The binder covered a largely helical surface of methylated-DNA--protein-cysteine methyltransferase, a DNA repair protein. This surface was rich in alanine, with proline, aromatic and charged residues around it. All structures and outcomes reported here are computed predictions, plausible but not verified by experiment.

Target sequence: MSSTTGSCEALCYCLEETPFGWLALLGSAGGLRRVSLQPEPQEALDGLGDAVNGAEGNPAVFAKALVAFREYFAGNVIALDGIPLDLSNASPFFGAAWAACRGIPAGETRSYQWLAEAAGNSKASRAAGQAMARNPFPLIIPCHRVVGSTGSLHGYGAGGIGVKARLLEMERQQGTML

Starting 68-residue minibinder: QDLDEPDLEDFANAARSMVKHGVRAHAVRLNLDIAANYMGIDTGEASEADRRRYAEIRAEVLRLLREQ

The two are predicted to dock like this:
Amino acid sequence: MSSTTGSCEALCYCLEETPFGWLALLGSAGGLRRVSLQPEPQEALDGLGDAVNGAEGNPAVFAKALVAFREYFAGNVIALDGIPLDLSNASPFFGAAWAACRGIPAGETRSYQWLAEAAGNSKASRAAGQAMARNPFPLIIPCHRVVGSTGSLHGYGAGGIGVKARLLEMERQQGTML
Amino acid sequence: QDLDEPDLEDFANAARSMVKHGVRAHAVRLNLDIAANYMGIDTGEASEADRRRYAEIRAEVLRLLREQ
Repeated sequence: MSSTTGSCEALCYCLEETPFGWLALLGSAGGLRRVSLQPEPQEALDGLGDAVNGAEGNPAVFAKALVAFREYFAGNVIALDGIPLDLSNASPFFGAAWAACRGIPAGETRSYQWLAEAAGNSKASRAAGQAMARNPFPLIIPCHRVVGSTGSLHGYGAGGIGVKARLLEMERQQGTML
Repeated sequence: QDLDEPDLEDFANAARSMVKHGVRAHAVRLNLDIAANYMGIDTGEASEADRRRYAEIRAEVLRLLREQ
């Protein structure tokens, strides 16, 4: 970790247990870089990728994000809508798919075909699925709201299909009250 | 290095498609921000032609959002 980092800021991480699993965050004072939600703490850290190996544990860097996540898990399903994201390395289609996905309201779902169409390429439903699988910001970019055309849950890289179903149910109940 | 006009049109097509599909304004704006960063607008690396074209796309998309 002593390699040159010229204009780069030091990376930090944090880890917090939630009712839906272990939440891990990677980022710096300049912003959030990756989110992981997994059943066990080591799995959550692994989901931050290799960059975590050089990062310092420092939850204070994430104070605002952690408040928003805690509110979200407590049922304030719009609490994550305002978190700024750094998607500067996104390809045009993946970036568009992630942006369109972030636009799906809590309590609603959309198909992978819809996502491909909204992202500008109706023939790219497989690539839309790949974009969801590679989502660097689960929950904030709500890939759990993207489902098969028949409503089937195909998978969920953050915590599995069971967590996906629980998140959708929480959001459905809270969204209908508003 | 200058970015291809087709790359700008890819972002424009996506933004128009998002508006057409009822994607909420804050998410459409996220797509525009991603495009600006990809094109080097924020860092000053973009060519003058790319900066002008991005401004046109942004103005068009924001007008479409208001009409929805």

From the binder's first helix, F11 lay against target P92, M18 against target A96 and A100, and S17 and H21 against the target patch formed by W114, E117 and A118. In the following loop, R24 formed a salt bridge with target D81. From the second helix, L30 and I34 met target L87 and its surroundings, while N37 and Y38 reached target S88 and P92, respectively.

## Candidate 1: H21Q

With H21Q, the binder was expected to bind less tightly than the starting design. The histidine had rested against target W114, E117 and A118. Glutamine hydrogen-bonded to W114 and E117 but lost A118, suggesting that polar bonds did not compensate for reduced coverage of this patch.

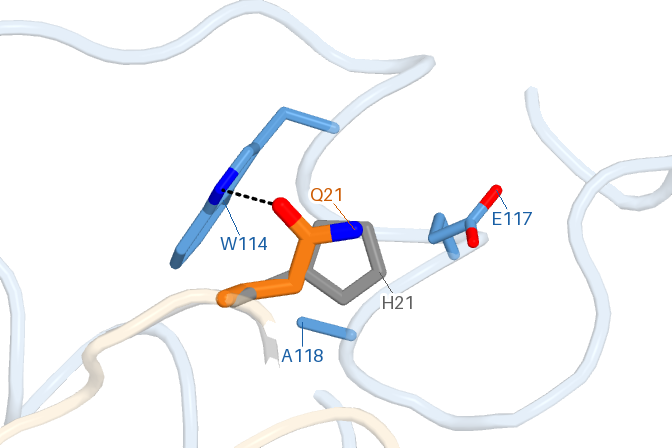
H21Q beside target W114, E117 and A118, with the old side chain in gray, the new one in orange and target residues in blue. Here and below, any dashes link polar atoms that lie close in one sampled model; only those that persist from model to model count as bonds in the text.

## Candidate 2: R24D, I34K, Y38F

By the model's reckoning, the variant carrying R24D, I34K and Y38F was a far weaker binder than the current lead, still the starting design. It could not be placed reliably on the target. An acid facing target D81, or a lysine where I34 had met target L87 and G95, may have been unfavorable, but neither effect was isolated.

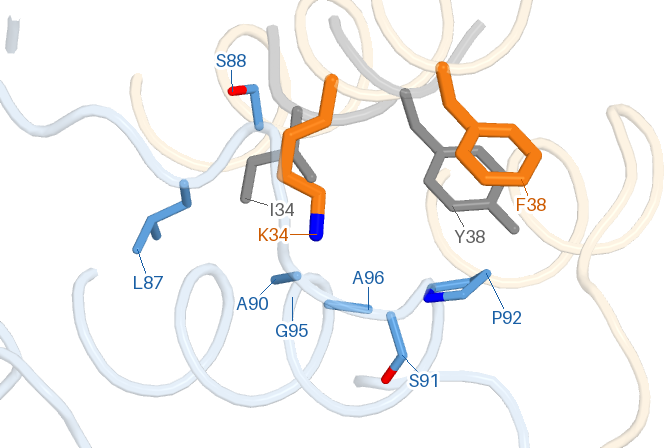
I34K and Y38F with target residues including L87, P92 and G95.

## Candidate 3: M18L, L30D, I34M

Making M18L, L30D and I34M together was predicted to compromise binding severely. L18 and M34 kept their predecessors' nonpolar contacts, although the backbone hydrogen bond from position 18 to target A118 disappeared. D30 formed a salt bridge with target R102 but gave up target L87 and A99. Placing a charge on this nonpolar patch was one plausible cost of the combination.

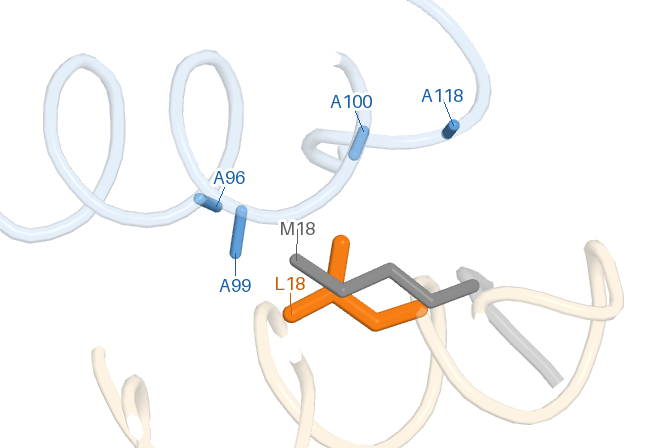
M18L among target A96, A99, A100 and A118.

## Candidate 4: H21F

The computed consequence of H21F for complex formation was a large loss. Phenylalanine touched target W114, E117 and A118 just as histidine had, while binder S17 lost its hydrogen bond to the target E117 backbone. These modest changes did not explain the size of the effect.

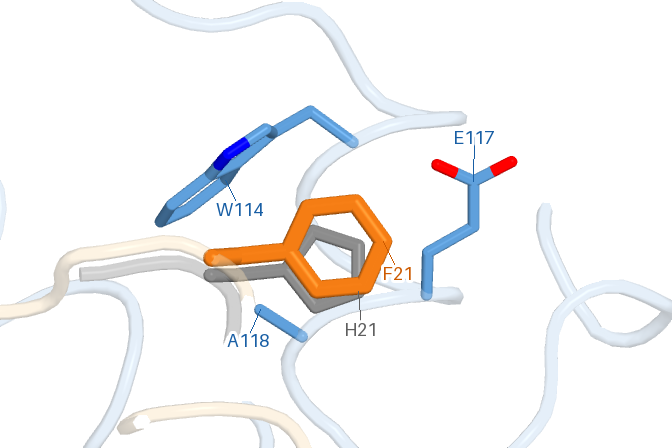
H21F beside target W114, E117 and A118.

## Candidate 5: S17R

With S17R, the modelled complex seemed far more loosely bound. The serine in the first helix had sat against target A118 and bonded to the backbone of target E117. The variant had no dependable binding geometry, possibly because arginine was too long for so close an approach.

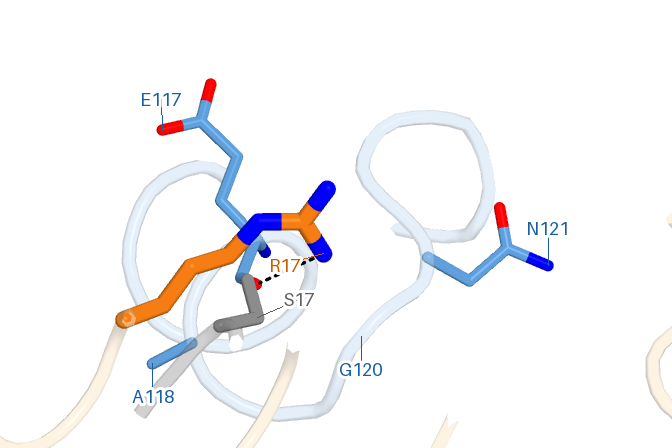
S17R near target E117, A118, G120 and N121.

## Candidate 6: N31E

With N31E, the binder was expected to bind about as tightly as before. This second-helix asparagine had only grazed target A96 and A99, whereas glutamate settled against A96. An alanine offers no partner for a charge, which may explain the lack of benefit. The substitution was not kept.

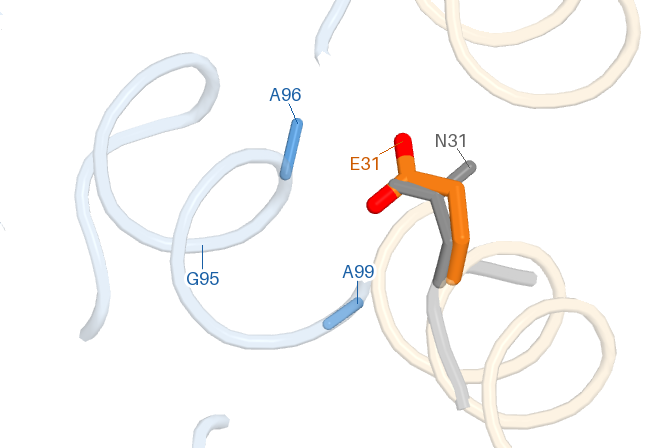
N31E facing target G95, A96 and A99.

## Candidate 7: R24K

The model judged the R24K variant a weaker binder than the current lead. Lysine preserved the loop's contact with target P105 but not the salt bridge to target D81, and binder S17 lost contact with target A118. In this setting, keeping the positive charge was apparently not enough to replace arginine.

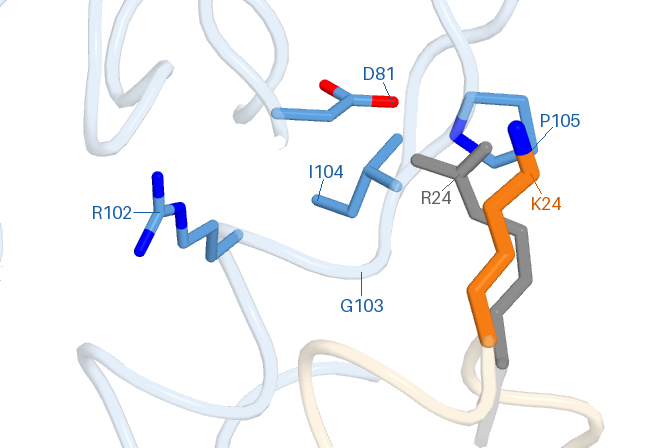
R24K with target residues including D81 and P105.

## Candidate 8: D10L, A27H, Y38F

Introducing D10L, A27H and Y38F was predicted to impair binding greatly. Binder D10 had lain at the edge of target P92, Y38 against that proline, and A27 just short of target A99, R102 and G103. No reliable complex emerged. Histidine may have crowded the second helix against the target, but its share could not be separated.

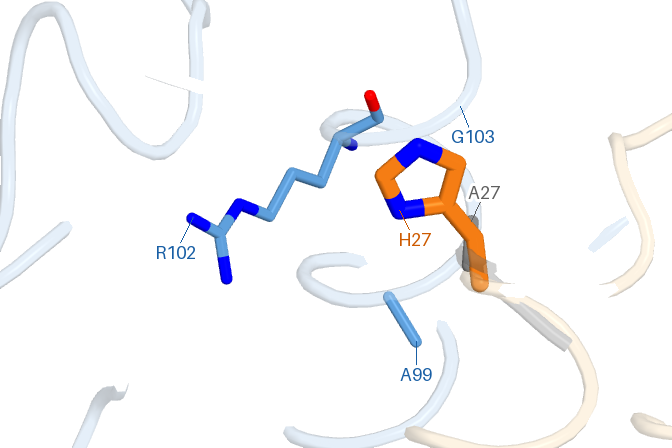
A27H opposite target A99, R102 and G103.

## Candidate 9: N37Y

For N37Y, the predicted effect on complex formation was a large loss. The asparagine in the second helix had rested on target loop residue S88. The variant's position on the target was uncertain, so a poor fit of the bulky ring against this loop remained only an inference.

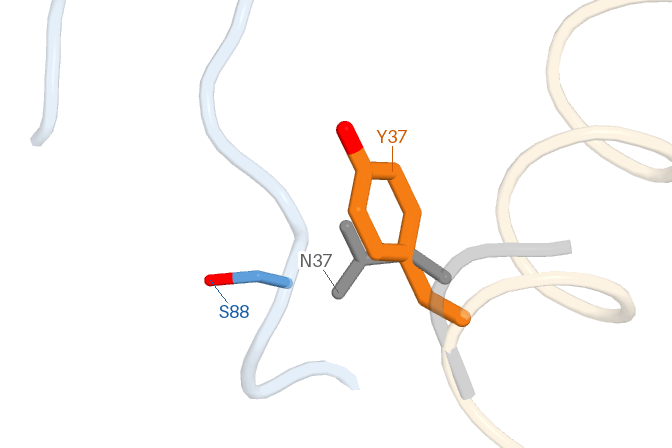
N37Y next to target S88.

## Candidate 10: H21V

With H21V, the computed complex seemed more tightly bound, and this candidate became the current lead. Valine retained the contacts with target W114, E117 and A118. Elsewhere, binder D10 and N31 gained contact with target P92 and A96, respectively, while binder S17 lost its bond to target E117 and binder H26 parted from target R102.

A compact nonpolar side chain may have suited the patch better than polar glutamine or bulky phenylalanine. Because the S17 bond vanished with both valine and phenylalanine, its loss could not account for their opposite outcomes.

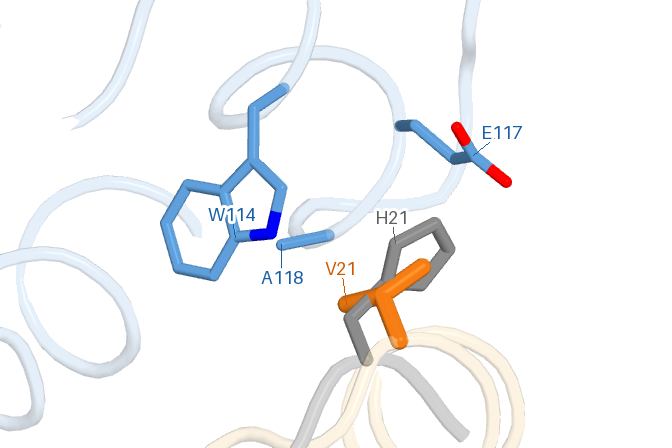
H21V beside target W114, E117 and A118.

## Candidate 11: A14S

With A14S, the binder was expected to bind far less tightly than the current lead, which now carried V21. The first-helix alanine had fitted against target A119. Serine only brushed that residue and its neighbors, and binder D10 lost target P92. The hydroxyl may have been shielded from water without finding a hydrogen-bond partner.

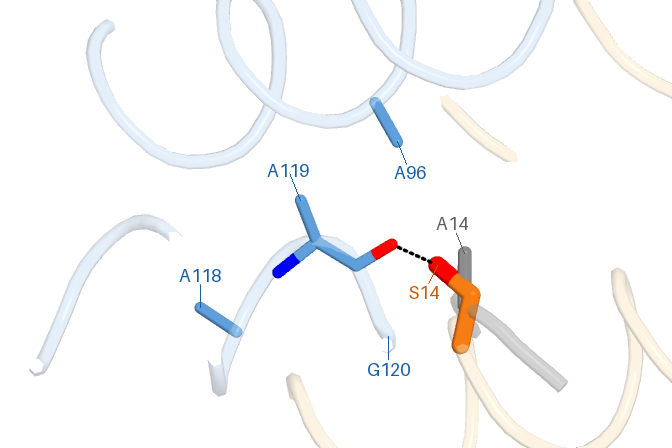
A14S near target A96, A118, A119 and G120.

## Candidate 12: A27F

By the model's estimate, the A27F variant was a much weaker binder than the current lead. Alanine had made only glancing contact with target A99 and G103, whereas phenylalanine pressed on target R102 and G103. Binder R24 lost both its hydrogen bond to the G103 backbone and its contact with target P105, suggesting that the ring displaced the neighboring binder loop.

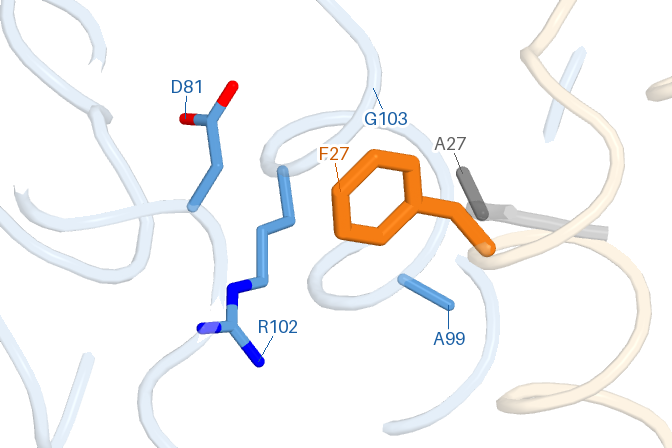
A27F with target D81, A99, R102 and G103.

## Candidate 13: P6E, N13F, R24M, Y38G

Combining P6E, N13F, R24M and Y38G was predicted to compromise binding severely. In the current lead, P6 had touched target P92 and R24 had engaged target G103 and P105, while N13 and Y38 were peripheral. The variant gave no trustworthy bound arrangement. Losing arginine's polar group and placing glycine in a helix were both possible causes.

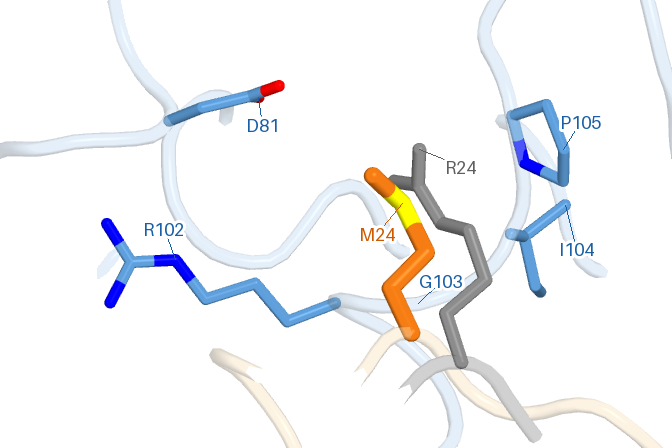
R24M with target residues including D81, G103 and P105.

## Candidate 14: F11V, S17Y, L30V

The modelled consequence of F11V, S17Y and L30V was a large loss in complex formation. The valines shortened side chains that had reached target P92 (from F11) and target A99 and R102 (from L30). Tyrosine added bulk beside target A118, as arginine had earlier. With no well-defined complex, these explanations could not be distinguished.

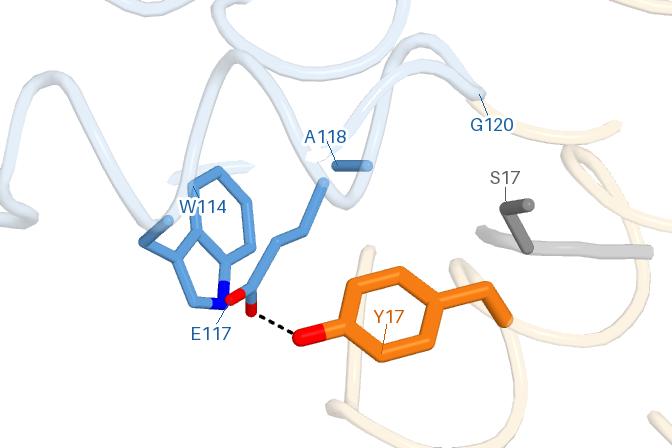
S17Y near target W114, E117, A118 and G120.

## Candidate 15: D10V

With D10V, the predicted complex seemed more tightly bound, and the substitution joined V21 in the current lead. Both aspartate and valine at this first-helix position lay against target P92, whose nonpolar ring was plausibly better matched by valine. The contacts alone did not explain the gain: none was added, and binder V23 and N31 lost target A100 and A96, respectively.

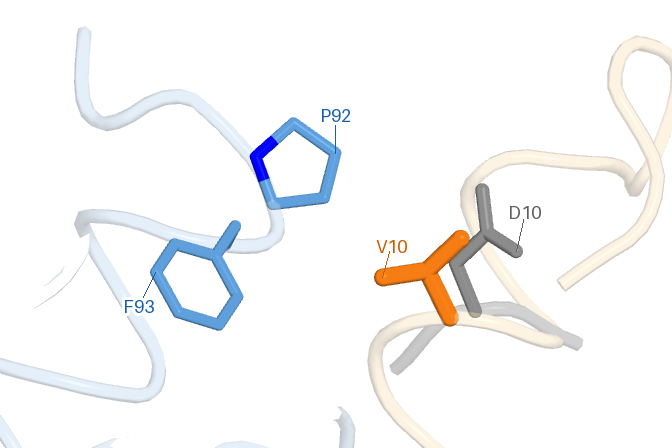
D10V beside target P92 and F93.

## Candidate 16: V21H, L30W, N31F, N37K

With V21H, L30W, N31F and N37K, the binder was expected to bind more tightly, and all four substitutions were carried forward. Where L30 had met only target A99 and R102, tryptophan also reached target L85, L87, W98 and I141. F31 covered target G95, A96 and A99, a surface that asparagine had scarcely reached. K37 exchanged the contact with target S88 for a salt bridge to target D86 and a hydrogen bond to the L87 backbone. The restored H21 kept the same partners as valine.

In the binder's first helix, N13 and M18 gained hydrogen bonds to the target backbone, while V10 drew away from target P92. Broader hydrophobic burial and the new charge pair probably contributed to the gain, although no single substitution could be credited.

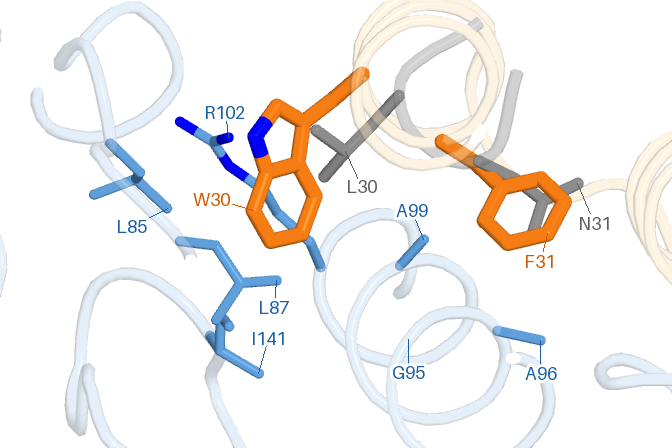
L30W and N31F with target L85, L87, G95, A96, A99, R102 and I141.

## Candidate 17: R24Q

By the model's reckoning, the R24Q variant was about as good a binder as the current lead, and it was not adopted. Glutamine kept the backbone hydrogen bond to target G103 and the contacts with G103 and P105. It lost the salt bridge to target D81 but also removed a positive charge near target R145, and these effects may have cancelled.

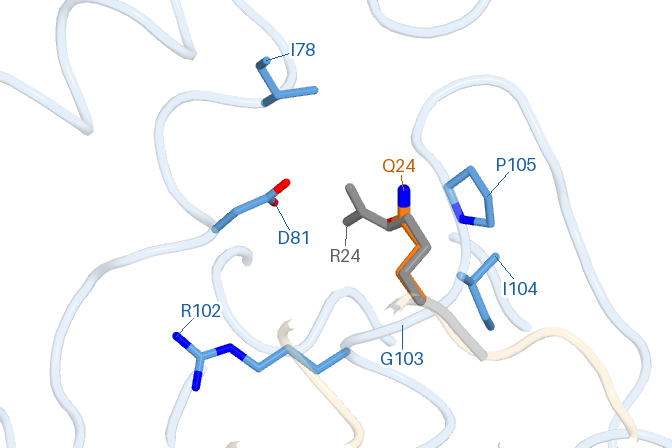
R24Q with target residues including D81, G103 and P105.

## Candidate 18: P6W, V10D, R24K

Making P6W, V10D and R24K together was predicted to improve binding, and the candidate became the current lead. In the binder's N-terminal loop, P6 no longer had a stable partner, whereas tryptophan lay against target P92, F93 and A96. Nearby, binder L3 gained a backbone hydrogen bond with target F93. V10 had only skimmed target P92, and the restored aspartate made no lasting contact.

K24 kept arginine's interactions, including the salt bridge to target D81 that it had missed in candidate 7, without the close approach to target R145. Both the added aromatic contact and reduced repulsion may have helped, but they were not tested separately in this design.

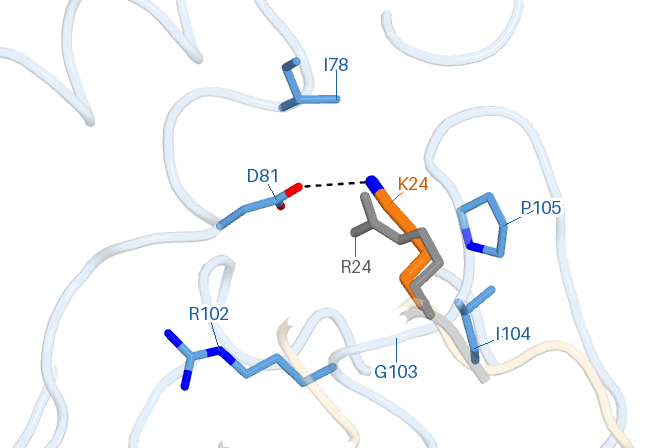
R24K with target residues including I78, D81, G103 and P105.

## The final design and the target's preferences

Candidate 18 was the best design overall and was predicted to bind far better than the start. It carried P6W, R24K, L30W, N31F and N37K, with positions 10 and 21 back at their original residues.

Final sequence: QDLDEWDLEDFANAARSMVKHGVKAHAVRWFLDIAAKYMGIDTGEASEADRRRYAEIRAEVLRLLREQ

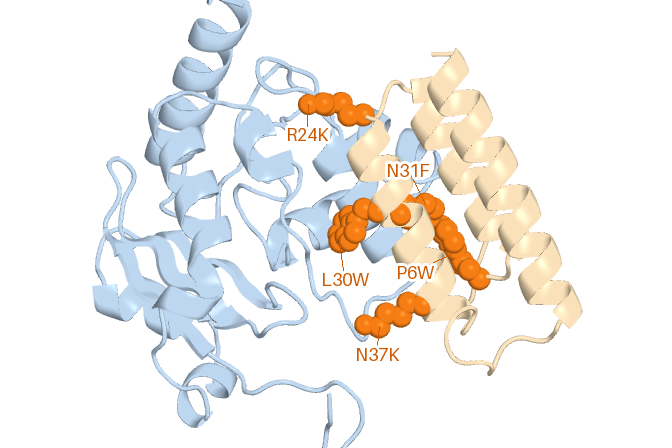
The final complex, with the target in pale blue, the binder in pale orange and side chains that differ from the start as orange spheres.

The predictions favored aromatic side chains on the target's nonpolar patches: binder W30 among target L85, L87, W98 and I141, binder F31 over target G95, A96 and A99, and binder W6 on target P92 and F93. Lysines at binder positions 24 and 37 paired with target D81 and D86. These residues entered the design in groups, so the support applied to the combinations, and K24 alone had been unfavorable in the starting design. Binder F11, M18, V23, I34 and Y38 supplied further nonpolar contact.

Where the helices approached closely, the predictions favored small residues, namely binder A14, S17 and A27. Position 21 accommodated histidine, and valine did better as a single substitution. Valine also helped at position 10 while that site touched target P92. The single substitutions to avoid were serine at 14, arginine at 17, glutamine or phenylalanine at 21, phenylalanine at 27 and tyrosine at 37. Acids at 24 or 30 and lysine at 34 were also suspect, though seen only in combinations. Overall, the model favored added bulk where there appeared to be hydrophobic surface and room to receive it.